# Recognition of Arabidopsis HCS1 by a minibinder

A tryptophan, flanked by a lysine and a proline, lies in a loop of chloroplastic biotin–protein ligase 1 (HCS1) from Arabidopsis thaliana. It is the only tryptophan in a site assembled from helix, strand and loop. Here HCS1 is the target of an 86-residue minibinder.

Target sequence: AMESDASCSLVLCGKSSVETEVAKGLKNKNSLKLPDNTKVSLILESEAKNLVKDDDNSFNLSLFMNSIITHRFGRFLIWSPRLSSTHDVVSHNFSELPVGSVCVTDIQFKGRGRTKNVWESPKGCLMYSFTLEMEDGRVVPLIQYVVSLAVTEAVKDVCDKKGLPYIDVKIKWPNDLYVNGLKVGGILCTSTYRSKKFNVSVGVGLNVDNGQPTTCLNAVLKGMAPESNLLKREEILGAFFHKFEKFFDLFMDQGFKSLEELYYRTWLHSEQRVIVEDKVEDQVVQNVVTIQGLTSSGYLLAVGDDNQMYELHPDGNSFDFFKGLVRRKI

Starting binder sequence: MTIKITFKIESNGLTIEVEVTVSDPEYAALVFRELLELAEKFGVEKVEIEVRVEENGKTYKFTVKAETPEEALRILEEIIKRVKEL

All structures and outcomes below are computed rather than measured, and real binding may differ. Each mutant is compared with the parent sequence, meaning the best design up to that point. The starting binder has no reliable placement on the target.

## G13H+K41W+V44Y+E45N

The G13H+K41W+V44Y+E45N mutant is as poor a predicted binder as the parent sequence. It adds aromatic rings at binder loop positions 13 and 44 and at position 41 in the first helix, and removes the charge at loop position 45. No dependable binding mode emerges, and the mutations are discarded.

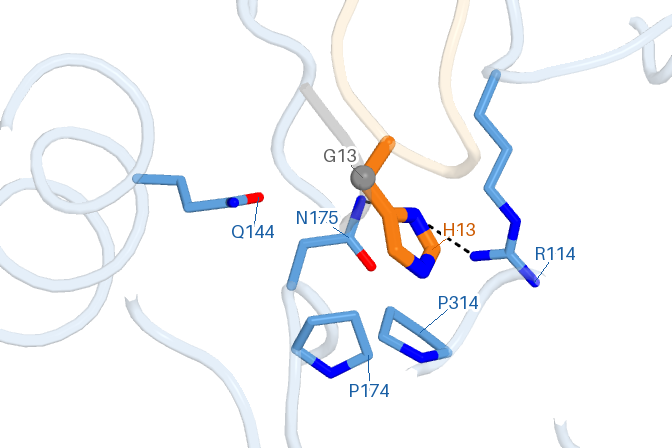
G13H is shown with target Arg114, Gln144 and Pro174, with the old residue in gray, the new side chain in orange and target residues in blue. The close-ups each come from a single predicted structure, whose polar contacts are dashed; a bond that most other predictions lack is treated as absent in the text.

## L14W+E17H+E19M+K41E

With L14W+E17H+E19M+K41E, predicted binding stays equally poor. The binder's second strand loses two acidic side chains and gains a bulky indole, while the charge at helix position 41 is reversed. The binder still has no settled position, and the parent sequence stands.

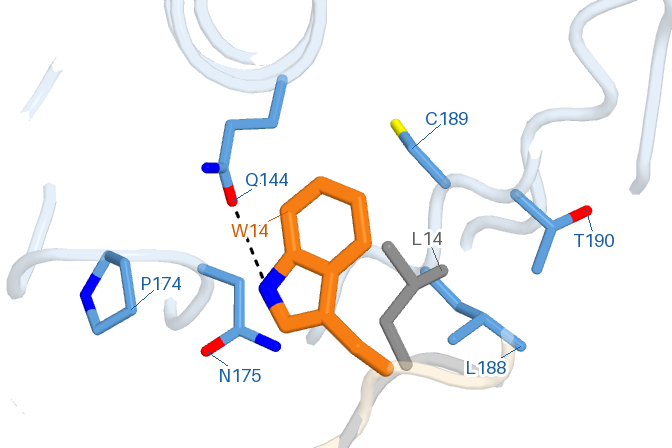
L14W is shown with target Gln144, Pro174 and Cys189, the old binder overlaid on the new pose.

## L14F+Y27E+L30E+E34W+F42L

The combination L14F+Y27E+L30E+E34W+F42L is predicted to improve binding. It puts phenylalanine on the binder's second strand and redistributes acidic and hydrophobic side chains along the first helix. The placement remains uncertain, so contacts cannot explain the gain, and no single mutation can claim it. All five are carried forward.

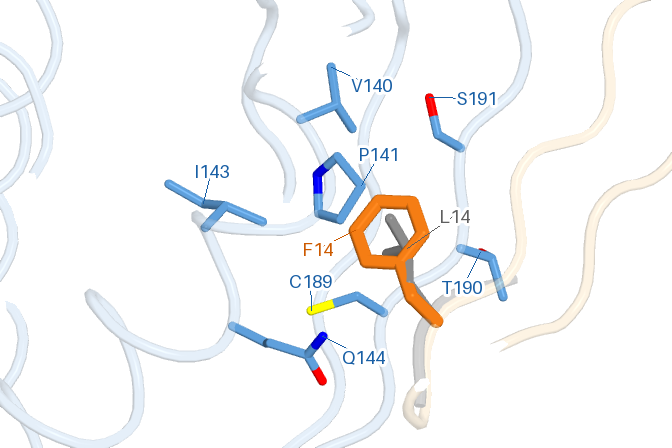
L14F is shown with target Val140, Pro141, Ile143 and Cys189.

## T15E

T15E leaves predicted affinity about the same. A β-branched residue, generally well suited to strands, gives way to a longer, charged one in the binder's second strand. Neither version has a trustworthy interface to inspect, and threonine stays.

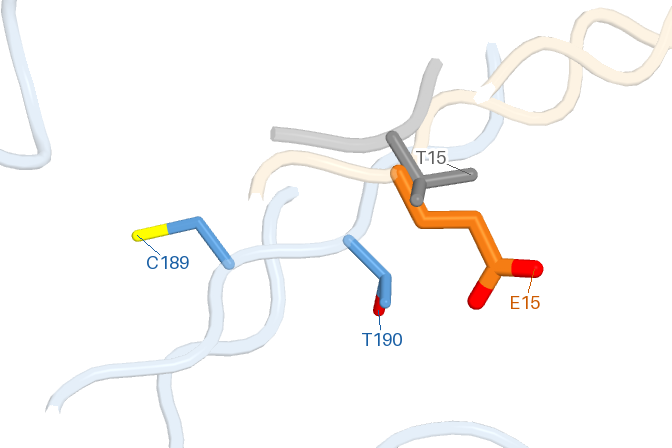
T15E is shown with target Cys189 and Thr190.

## V20I+L42F

The V20I+L42F mutant is predicted to bind more weakly. Both mutations enlarge hydrophobic side chains of the binder, one in the second strand and one in the first helix, where the original phenylalanine returns. Without a reliable complex the cause is unclear, and neither is kept.

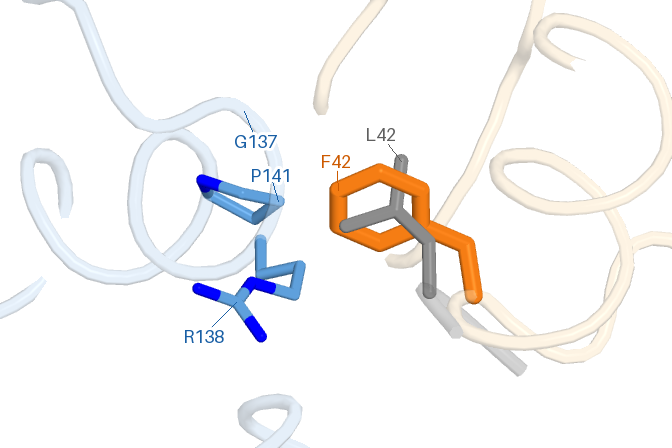
L42F is shown with target Gly137, Arg138 and Pro141.

## N12M+F14M

Predicted affinity increases greatly with N12M+F14M, and the binder now takes up a well-defined position. Its loop residue Met12 rests against target Pro141, Tyr145, Gly298 and Tyr299, and its backbone forms a hydrogen bond to target Gln144. Binder Met14, on the second strand, lies between the target's helical residues Val140, Pro141 and Ile143 and its strand residues Cys189, Thr190, Ser191 and Val200.

Methionine is hydrophobic, unbranched and flexible, so it may follow this largely nonpolar surface better than a polar asparagine or a rigid phenyl ring. The two contributions cannot be separated, and both mutations enter the parent sequence.

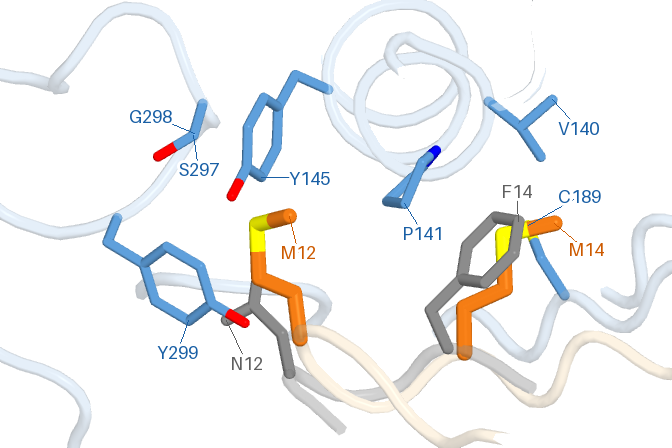
F14M and N12M are shown with target Val140, Pro141, Tyr145, Cys189 and Tyr299.

## G13K

G13K is expected to have little effect on affinity. Binder Gly13, in the loop between the methionines, only grazes target Gln144 and Cys189, whereas lysine reaches target Pro174 and Arg114. Binder Met12 also gains target Ser297, while Met14 loses target Val200. The lysine's positive charge lies close to that of Arg114, and repulsion may offset the added packing. Glycine is retained.

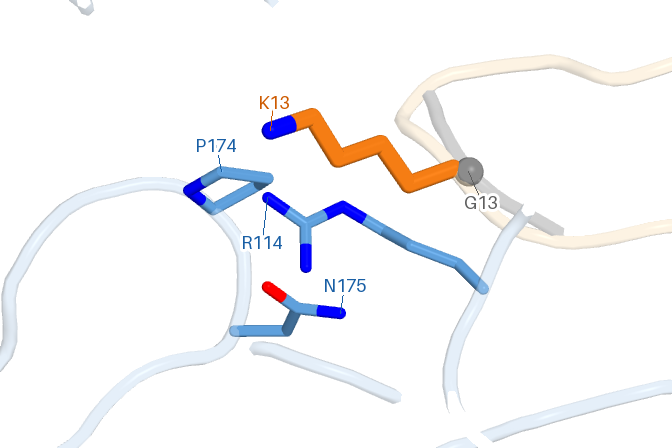
G13K is shown with target Arg114, Pro174 and Asn175.

## T15E+A28L+E45D

The T15E+A28L+E45D mutant is predicted to bind about as tightly as the parent sequence. Binder residue 15 pairs with target Ser191 through a main-chain hydrogen bond, whichever side chain it carries. Helix position 28 makes no lasting target contact as alanine or leucine. In the loop, binder Asp45 forms a salt bridge to target Arg328, where glutamate has no steady partner.

Elsewhere, gains such as a backbone bond from binder Glu19 to target Tyr193 accompany losses in packing by binder Ile16, Val20 and Trp34. These may cancel, and the mutations are set aside.

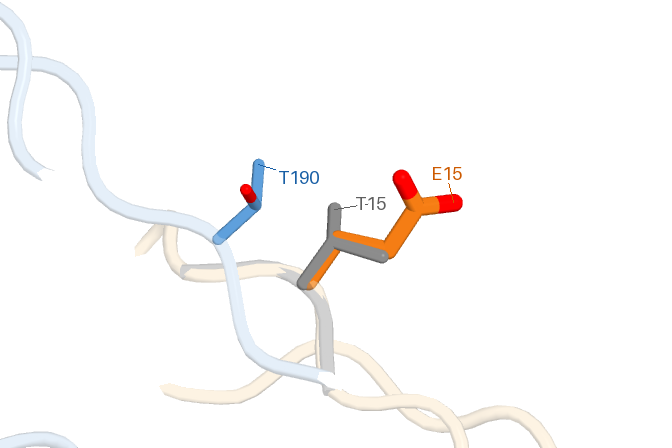
T15E is shown with target Thr190.

## L38M

L38M probably lowers predicted affinity. From the binder's first helix, Leu38 touches target Gly137, Arg138 and Phe198. Methionine keeps Gly137 and Phe198 but loses Arg138, and new contacts from binder Lys41 and Glu45 apparently do not compensate. The compact, branched leucine may fit this spot better, and it remains.

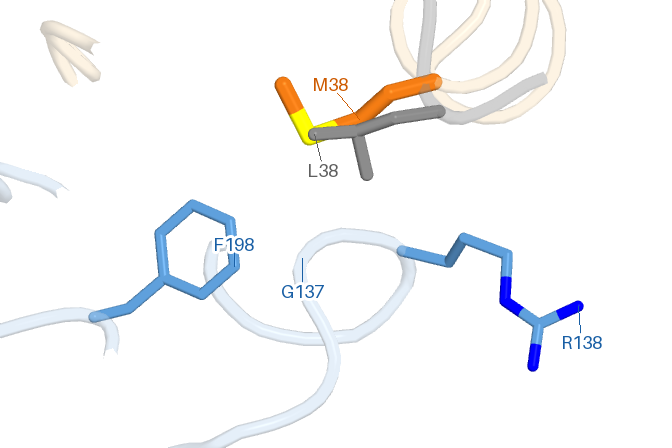
L38M is shown with target Gly137, Arg138 and Phe198.

## G13K+K41Y

The G13K+K41Y mutant is a better predicted binder. In the binder's first helix, Tyr41 preserves the lysine's contact with target Arg138 and extends to Ser297. Binder Lys13, replacing the scarcely engaged glycine, lies against target Pro174 and Gly316, with hydrogen bonds to the Gly316 backbone and to Asn317. Binder Glu45 gains a salt bridge to target Arg327, and Met12 picks up target Trp173 and Ser297, although Met14 loses target Val200.

Because G13K alone is neutral in the same parent sequence, the gain appears to need K41Y, though the two may cooperate. An aromatic ring plausibly suits an arginine neighbor by offering a flat surface without a competing positive charge. Both mutations are kept.

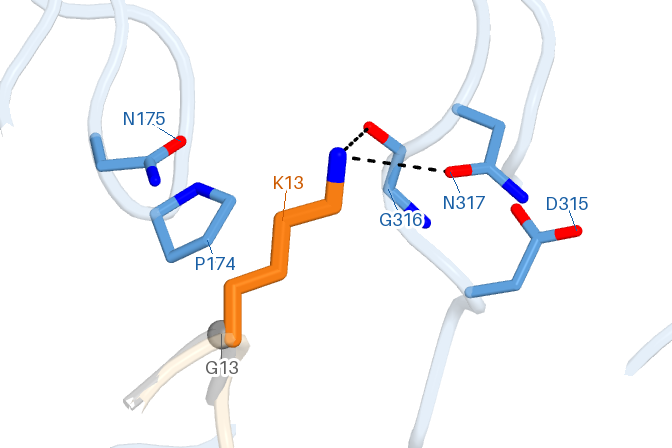
G13K is shown with target Pro174, Gly316 and Asn317.

## V18I

V18I is predicted to impair binding severely. On the binder's second strand, Val18 sits against target Tyr193. Isoleucine instead meets target Val140 and Pro141, and the whole binder docks differently. A single extra methylene may be more than the original arrangement can accommodate. Valine stays.

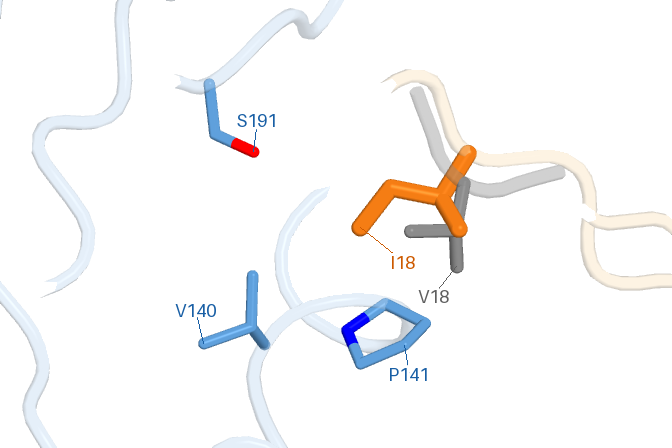
V18I is shown with target Val140, Pro141 and Ser191, the old binder overlaid on the new pose.

## V20I

Predicted affinity decreases with V20I alone. Binder Val20, two residues along the same strand, also touches target Tyr193, whereas isoleucine contacts target Phe198 in an altered binding mode. Together, the two valine positions suggest that room beside Tyr193 is limited. The parent sequence is unchanged.

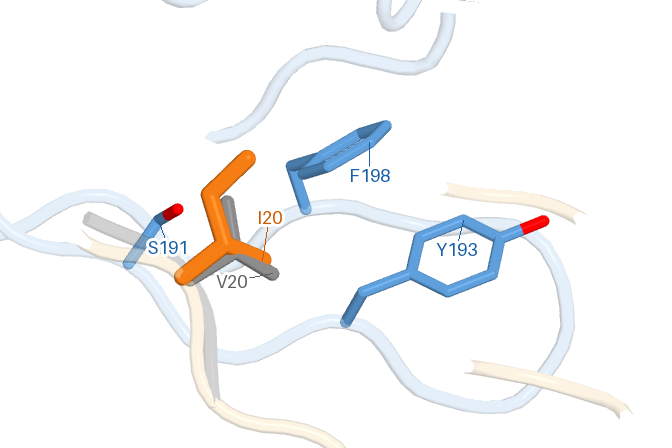
V20I is shown with target Ser191, Tyr193 and Phe198, the old binder overlaid on the new pose.

## T15E+Y41W

T15E+Y41W is expected to enhance affinity. Binder Trp41 retains the tyrosine's contacts with target Arg138 and Ser297, adds Ser296, and forms a hydrogen bond to the Arg138 backbone. Binder Glu15 keeps the main-chain pairing with target Ser191, while the salt bridge from binder Glu45 to target Arg327 disappears.

Since T15E makes little difference in earlier backgrounds, the broader indole and its NH donor are the likelier source of the gain, although Y41W is not tested alone. Both mutations are carried forward.

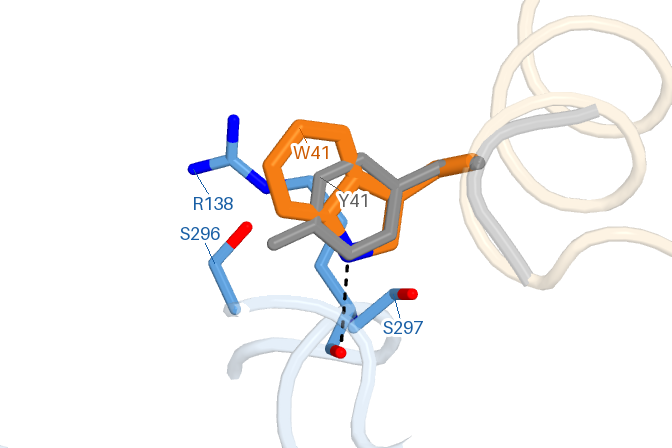
Y41W is shown with target Arg138, Ser296 and Ser297.

## K13E+E17Y+W41D

The K13E+E17Y+W41D mutant is a poorer predicted binder. In this parent sequence, binder Lys13 contacts target Arg114 and Pro174. Glutamate keeps Pro174 and forms a hydrogen bond to target Asn175, but loses Arg114 despite its complementary charge. Binder Tyr17 preserves the backbone pairing with target Ser191 and Tyr193 and adds contact with Thr192.

Binder Asp41 still touches target Arg138 but gives up the hydrogen bond to its backbone and the packing against Ser296 and Ser297. Loss of the indole is a plausible cause of the decline, though the three mutations are not separated. None is kept.

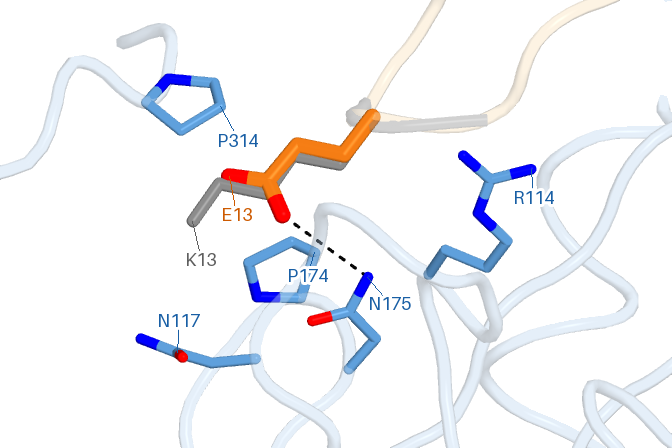
K13E is shown with target Arg114, Pro174 and Asn175.

## The resulting design

The best design overall is the T15E+Y41W mutant, which has a confidently modelled interface and is predicted to bind far more tightly than the starting binder. Relative to the start, it carries N12M+G13K+L14M+T15E+Y27E+L30E+E34W+K41W+F42L.

Final binder sequence: MTIKITFKIESMKMEIEVEVTVSDPEEAAEVFRWLLELAEWLGVEKVEIEVRVEENGKTYKFTVKAETPEEALRILEEIIKRVKEL

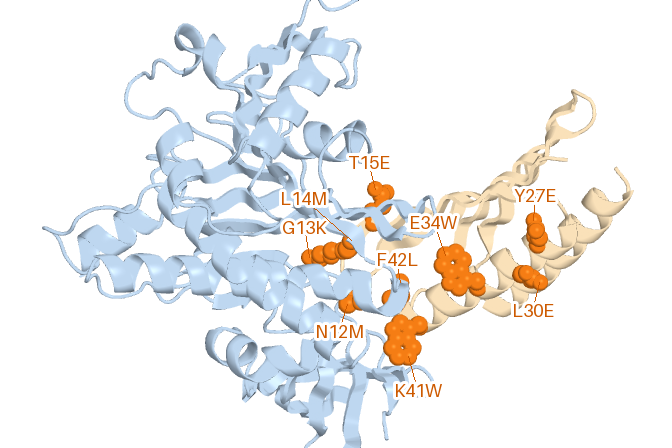
The whole final complex is shown with the target in pale blue, the binder in pale orange and side chains that differ from the start as orange spheres.

## What HCS1 wants from a binder

The predictions favor flexible hydrophobic side chains at binder positions 12 and 14. Methionines here flank target Pro141, the first reaching Trp173 and Tyr299 and the second Ile143 and Cys189. They also favor a strand that pairs with the backbone of target Ser191 and Tyr193 through binder positions 15, 17 and 19, with valines at 18 and 20 against Tyr193.

On the binder's helix, the preference is for an aromatic residue at 41, tryptophan in the best design, beside target Arg138. Binder Leu38 and Leu42 touch the same arginine, and Trp34 meets target Tyr193 and Phe198. Binder Glu10 and Glu19 form salt bridges with target Arg114 and Arg194, respectively, but salt bridges from position 45 do not reliably track predicted affinity.

The predictions argue against isoleucine at 20 and especially at 18, and probably against methionine at 38. On less direct evidence, they also disfavor a small acidic residue in place of the ring at 41.